Changing a nanobody against single-stranded DNA-binding protein

The target is single-stranded DNA-binding protein: MNTLRNRVQLIGRLGSKVEIKNLDGGKTLGKVSMATNEYYKNQKGERVEETTWHNIVAWGKQADLLDKYTDKGSEIAIEGKLSNRSYEDKEGNKRYISEVVVQSILLMGDRKANVPAGAESEDDLPF

The starting nanobody binder, numbered sequentially along its chain: EVQLVESGGGLVQPGGSLTLSCAASGFDFEVFLMAWYRQAPGKKRELVAAIQNLRPPRYMDSVKGRFTISRDNAKNSVYLQMNSLRAEDTAVYYCARVHARRLTPTSWGQGTLVTVSS

This is the structural model for those sequences.
Amino acid sequence: MNTLRNRVQLIGRLGSKVEIKNLDGGKTLGKVSMATNEYYKNQKGERVEETTWHNIVAWGKQADLLDKYTDKGSEIAIEGKLSNRSYEDKEGNKRYISEVVVQSILLMGDRKANVPAGAESEDDLPF
Amino acid sequence: EVQLVESGGGLVQPGGSLTLSCAASGFDFEVFLMAWYRQAPGKKRELVAAIQNLRPPRYMDSVKGRFTISRDNAKNSVYLQMNSLRAEDTAVYYCARVHARRLTPTSWGQGTLVTVSS
């Protein structure tokens, strides 16, 4: 489903190997965190890195693809949907979590292995 | 085993059209960027077009408006529709499986020859 009503695109690196659970009814669930990095200059003109962590959820084939092709540190691009939900923690407190439910995956390759820092070209990016 | 098999090349007159096909097997097609490259005699291999699921296709400047890249995930196939062909389009055309950053090819097909001549 390609709609502007609920659409998230992220490019980043996985924080771990995807955690796979095989649920009742043959459903596969995959969970993993993804880091996205942004850079800006502070008041002193120094380059600062800001890292945002995202909760990634994948079902079925998408979970299998993450398991097969990715590991901790893999750079991927995803498109998916934002899912905001709540749950009760072990202490009975209501908690909120934001997740991105994966719809499409694109493998980006390992930037560190092949390219010196600062050598990136805009023409090389898929987004 | 990753395999990419091109077909559809041949001899065509200037202004003519051809459709190239690439049959892919041995990998999960949908997570890779796919591309067509070409190599004319004595020239470096160059990117012609690239296609992925997350953004519009990309084209080299000289083929924009004349060539269309497409993919069919059900058939694990990539196509290059070439219209308004010119003599300078003469080359061996290669299908490639690509990592999206820096368009780094990970696998190549054997190539299919396109000759544009009157």

All structures and binding outcomes here are predictions from computer models of the target and binder together, not measurements.

Step 1. What does D28L, in the binder's CDR1, do to the starting design, our first baseline?

Prediction: The modelled interface deteriorates sharply. Binder Asp28 forms a salt bridge with target Lys68, hydrogen bonds to Tyr69 and rests against Leu65. With leucine, the binder cannot be placed reliably, which suggests that a hydrophobic side chain cannot replace those polar links. Asp28 stays.

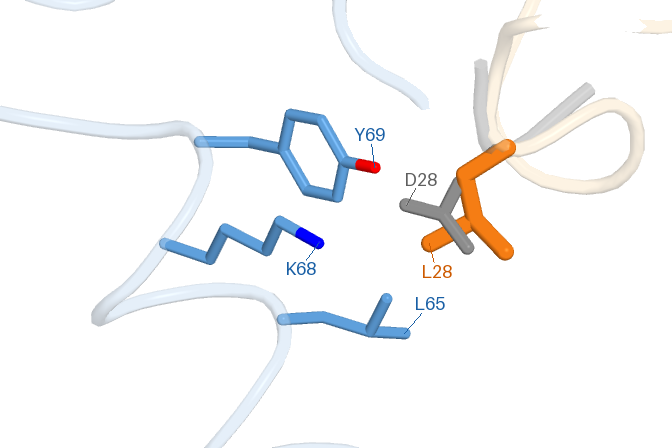
D28L, with the old side chain in gray, the new one in orange, and target Leu65, Lys68 and Tyr69 in blue. These views use one predicted model apiece and draw its polar contacts as dashes; the text counts only contacts that most of the models share.

Step 2. How do V98I and R101L fare together in CDR3?

Prediction: Predicted affinity falls steeply, and both changes are dropped. Binder Arg101 forms salt bridges with target Glu75 and Glu120 and a backbone hydrogen bond with Met108. The variant binds in a different pose, its leucine only grazing target Asp71 and Ser74. Binder position 98 has no consistent contact either way, though its share of the loss cannot be separated.

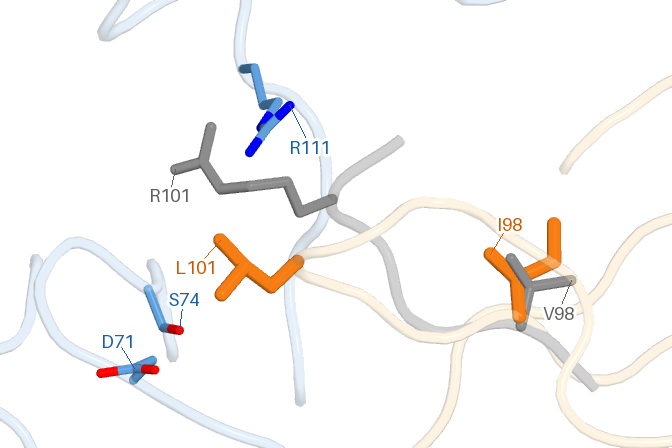
V98I and R101L near target Asp71, Ser74 and Arg111, with the old binder laid onto the new pose.

Step 3. What about R101Q alone?

Prediction: This change is predicted to destabilize the complex greatly. Glutamine can form hydrogen bonds but has no charge to pair with the target's glutamates, a likely reason why no dependable pose emerges. The baseline holds.

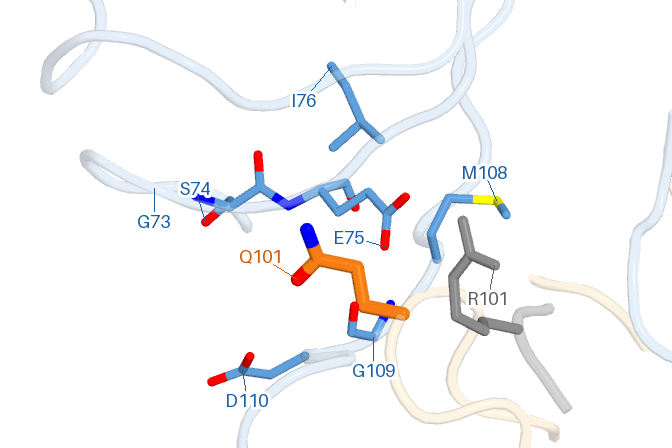
R101Q laid onto the earlier pose, near target Glu75, Met108 and Asp110.

Step 4. What happens with an aromatic residue there, R101W?

Prediction: Tryptophan is predicted to be very harmful and is not kept. Again the binder's placement is uncertain. A broad ring apparently cannot stand in for arginine's flexible, positively charged side chain.

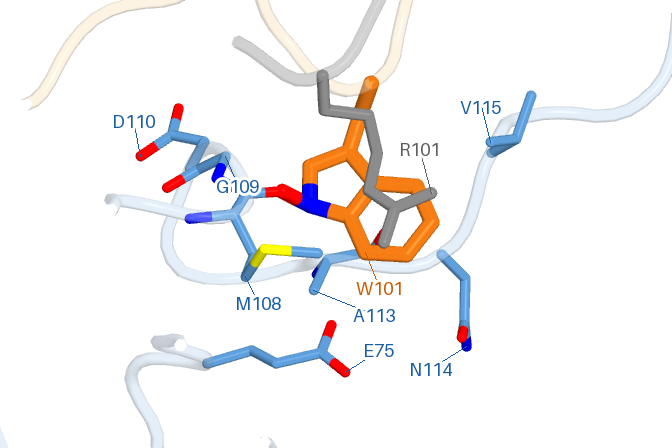
R101W near target Glu75, Met108 and Val115.

Step 5. What follows from H99D, also in CDR3?

Prediction: The change is predicted to diminish binding severely, so His99 remains. This histidine lies against target Met108 and Gly109, whereas aspartate finds no lasting partner. The pose shifts, and binder Ala100 loses its contact with target Leu106 and its backbone hydrogen bond to Leu107. The histidine may help seat the whole loop.

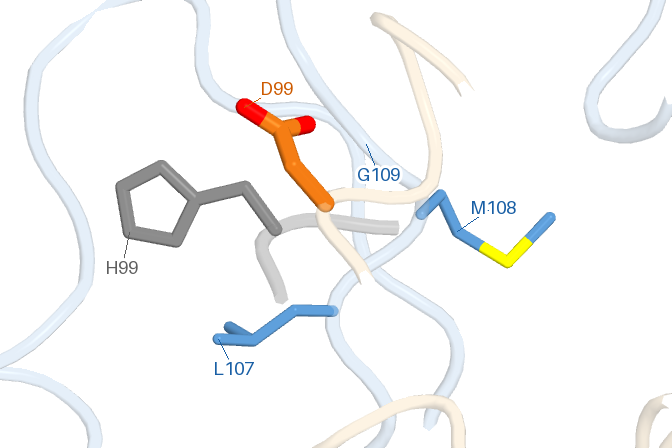
H99D beside target Leu107, Met108 and Gly109.

Step 6. What is the effect of combining V31Y in CDR1 with R102V in CDR3?

Prediction: The modelled interface deteriorates badly, and neither change is kept. Binder Val31 nestles among target Leu65, Tyr69, Ile105 and Leu107, while binder Arg102 forms a salt bridge with target Asp124. The variant has no trustworthy pose. Crowding by tyrosine, loss of the charge, or both could be responsible.

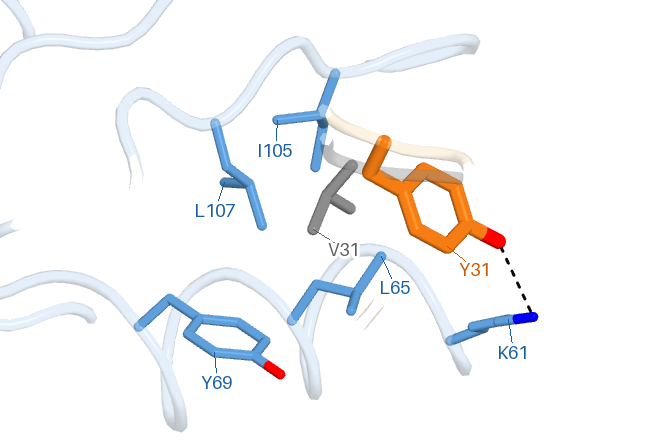
V31Y among target Lys61, Leu65, Tyr69, Ile105 and Leu107.

Step 7. How does the binder respond to L33A in CDR1 with L103G in CDR3?

Prediction: Predicted affinity rises, and the pair enters the baseline. Both positions only brush the target before and after, 33 at Leu106 and 103 around Asp124. Elsewhere, binder Leu54 gains contact with target Ile78, and binder Arg58 with target Leu125. Less bulk may let the target's C-terminal tail settle, but neither change can be credited alone.

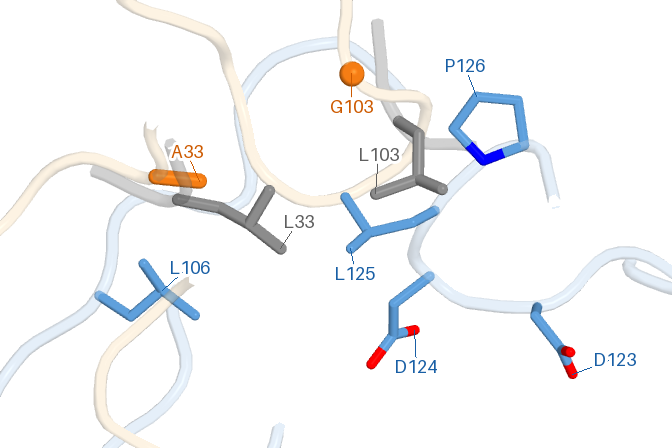
L33A and L103G near target Leu106, Asp124, Leu125 and Pro126.

Step 8. What does lengthening an acidic side chain with D28E do?

Prediction: It is predicted to destabilize the complex strongly and is discarded. Glutamate pairs with target Lys61, giving up aspartate's contacts with Leu65, Lys68 and Tyr69. The pose moves, and binder Val31 also loses target Tyr69. Taken with D28L, this suggests that the site needs both the charge and the short reach of aspartate.

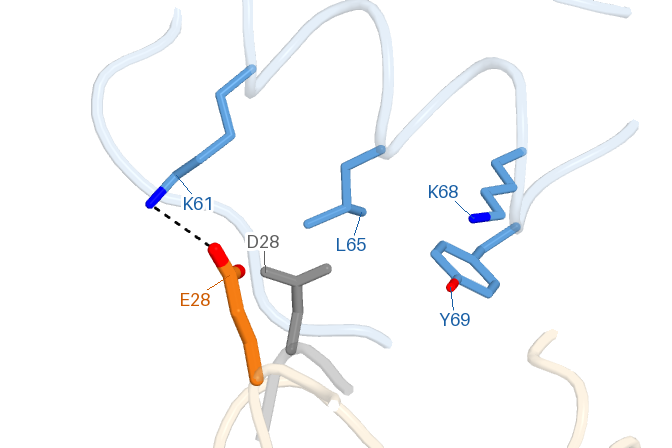
D28E near target Lys61, Leu65, Lys68 and Tyr69.

Step 9. How does R101L fare by itself on this baseline?

Prediction: There is a large fall in predicted affinity. Binder Arg101 here forms salt bridges with target Glu75 and Asp124. Leucine keeps only nonpolar contact with target Met108, and the pose shifts. Every replacement tried at this position removes the positive charge, a plausible common cause. Arg101 is retained.

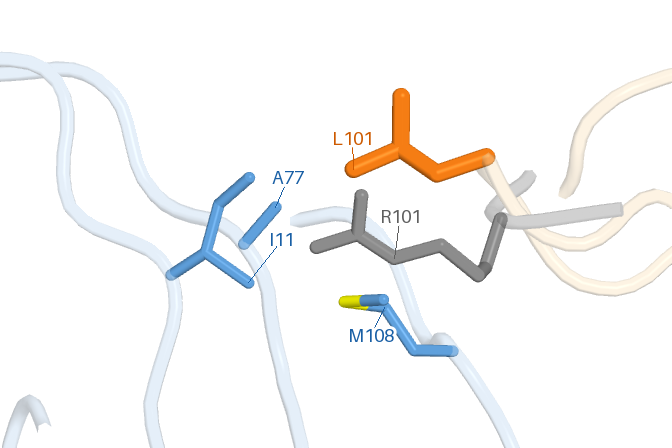
R101L near target Ile11, Ala77 and Met108, with the old binder laid onto the new pose.

Step 10. What comes of shortening an amide side chain in CDR2 with Q52N?

Prediction: The modelled interface improves, and Asn52 joins the baseline. Both residues sit against target Leu106, and binder Arg58 loses its packing with target Leu125, so the contacts do not explain the gain.

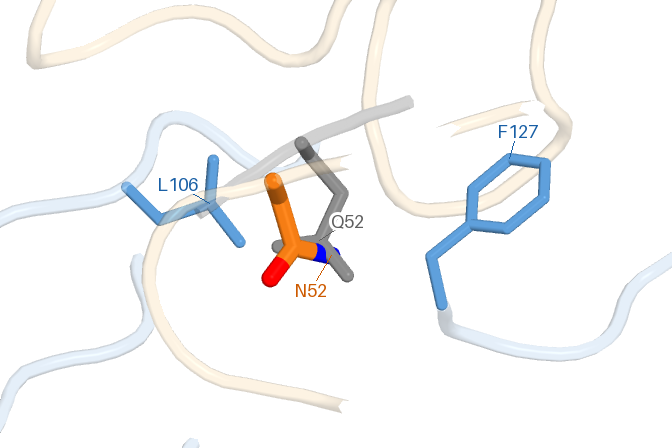
Q52N beside target Leu106 and Phe127.

Step 11. What does F29V do in CDR1?

Prediction: It is predicted to boost binding and is carried forward. Neither side chain makes sustained contact with the target, so the effect is probably indirect, perhaps through loop shape. Binder Glu30 gains a hydrogen bond to target Gln62, binder Asn52 gains one to the backbone of target Phe127, and binder Asn53 meets target Ser104. The backbone bond between binder Ala100 and target Leu107 is lost.

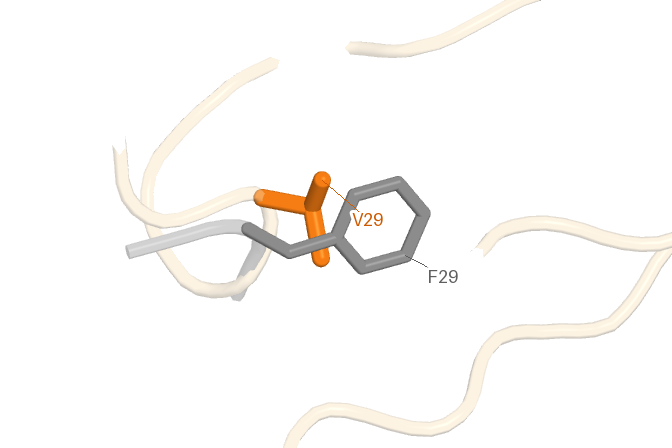
F29V, with no target residue near enough to be drawn.

Step 12. What happens when E30K reverses a charge in CDR1?

Prediction: The reversal is predicted to be harmful, so Glu30 stays. Lysine still touches target Leu65 but loses the salt bridge to Lys61 and the hydrogen bond to Gln62. A positive charge probably suits this lysine-bearing helix poorly.

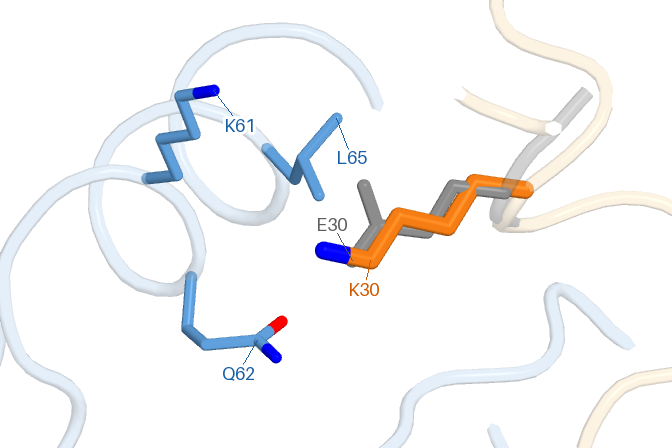
E30K beside target Lys61, Gln62 and Leu65.

Step 13. How does N52Y compare with the baseline?

Prediction: Predicted affinity is about the same, and Asn52 remains. Tyrosine keeps the contact with target Leu106 and spreads across Leu125, Pro126 and Phe127. However, hydrogen bonds from binder positions 52, 55 and 100 to the tail's backbone disappear, so gains and losses may cancel.

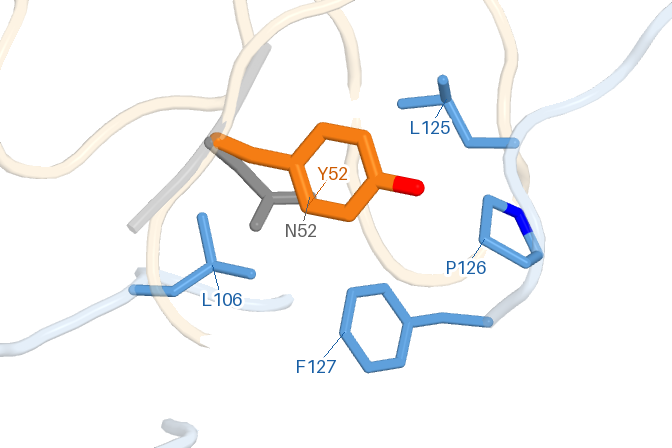
N52Y near target Leu106, Leu125, Pro126 and Phe127, with the old binder laid onto the new pose.

Step 14. What about a shorter acid in CDR1, E30D?

Prediction: This change is predicted to be harmless but no advance, and the baseline stands. Aspartate preserves the salt bridge to target Lys61 while letting go of Gln62 and Leu65. Alongside E30K, this implies that charge matters more than length here.

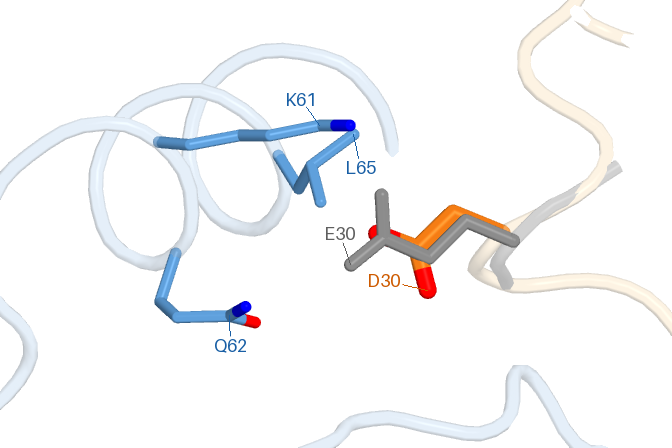
E30D beside target Lys61, Gln62 and Leu65.

Step 15. What does L54F bring to CDR2?

Prediction: The modelled interface neither improves nor deteriorates appreciably, so Leu54 stays. Both residues hydrogen bond through their backbone to target Gln9 and lie against Ala77, Leu106 and Pro126. Phenylalanine also reaches target Ile11, while binder Glu30 loses target Leu65. This largely nonpolar patch seems to accept either size.

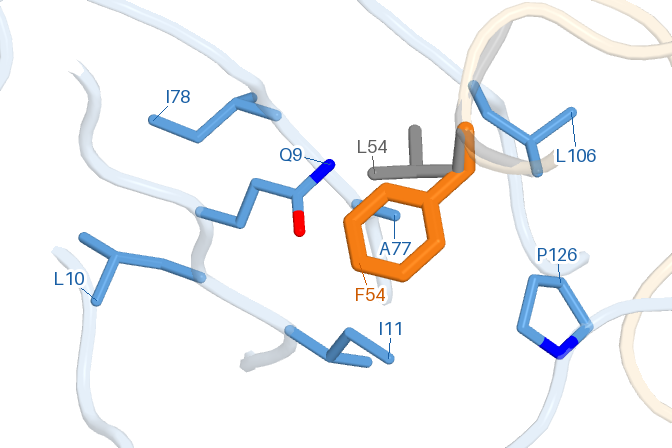
L54F among target Gln9, Ile11, Ala77, Leu106 and Pro126.

Step 16. How does A100V fare in CDR3?

Prediction: Predicted binding hardly moves, and the change is not adopted. Valine touches target Leu106 and Met108 as alanine does, but lacks the backbone hydrogen bond with Phe127. Its added bulk appears to fit without finding a new partner.

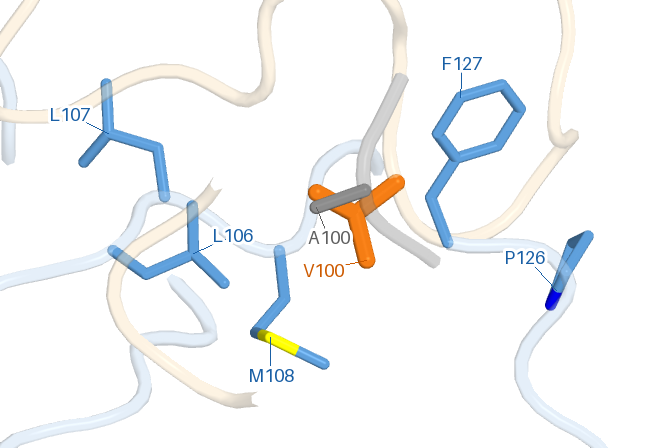
A100V near target Leu106, Met108 and Phe127.

Step 17. What is the effect of R58Y in CDR2?

Prediction: The complex is predicted to be about as stable as before, and Arg58 is kept. Tyrosine lies against target Phe127, which arginine only skims. Binder Ala35 loses its own contact with that ring amid other rearrangements, so one contact may simply replace another.

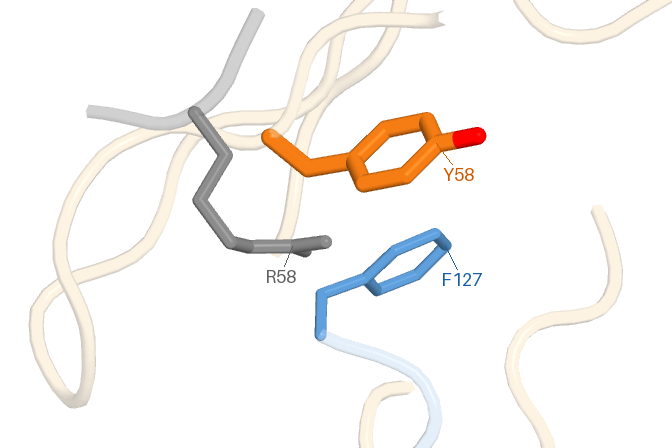
R58Y beside target Phe127.

Step 18. What happens with A33Q in CDR1?

Prediction: Predicted affinity stays roughly level, leaving the baseline in place. Alanine makes only glancing contact with target Leu106 and Phe127, whereas glutamine rests against Phe127. That ring gains packing with binder Asn52 and Arg55 but leaves binder Ala35 and Leu47, apparently an even exchange.

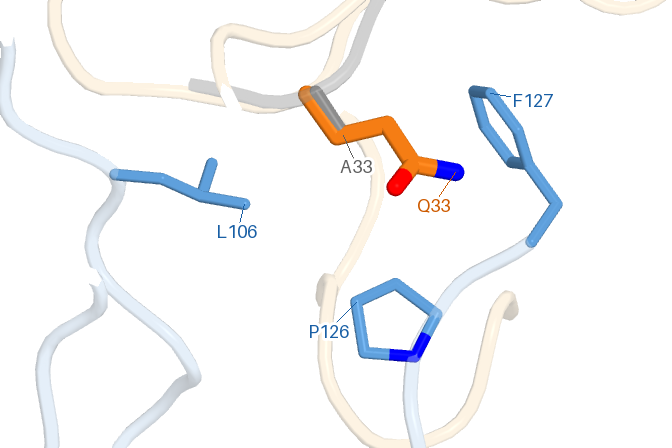
A33Q near target Leu106, Pro126 and Phe127.

The best design is the baseline from step 11, carrying F29V, L33A, Q52N and L103G. Its interface is modelled with confidence, and it is predicted to bind far better than the start.

Its sequence is: EVQLVESGGGLVQPGGSLTLSCAASGFDVEVFAMAWYRQAPGKKRELVAAINNLRPPRYMDSVKGRFTISRDNAKNSVYLQMNSLRAEDTAVYYCARVHARRGTPTSWGQGTLVTVSS

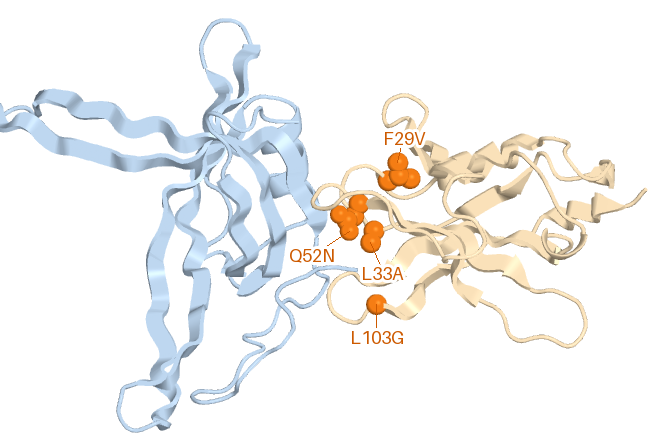
The whole final complex, with the target in pale blue, the binder in pale orange and the side chains that differ from the start as orange spheres.

What does this target want from a binder? In CDR1, the predictions favor acidic residues facing the target's helix: specifically aspartate at 28 for target Lys68 and Tyr69, and either acid at 30 for target Lys61. Beside them, binder Val31 and Phe32 supply hydrophobic contact around target Tyr69 and Leu107. In CDR3, they favor His99 by target Gly109, alanine or valine at 100 against target Leu106 and Met108, and Arg101 paired with target Glu75.

In CDR2, asparagine or tyrosine at 52 and leucine or phenylalanine at 54 serve about equally around target Leu106. The predictions also favor valine at 29 and the small pair Ala33 and Gly103, although these make little or no direct contact. Extra packing against target Phe127 brings no clear predicted gain. The changes to avoid, on these predictions, are replacing binder Asp28 or Arg101, putting aspartate at 99 or lysine at 30, and combining V31Y with R102V.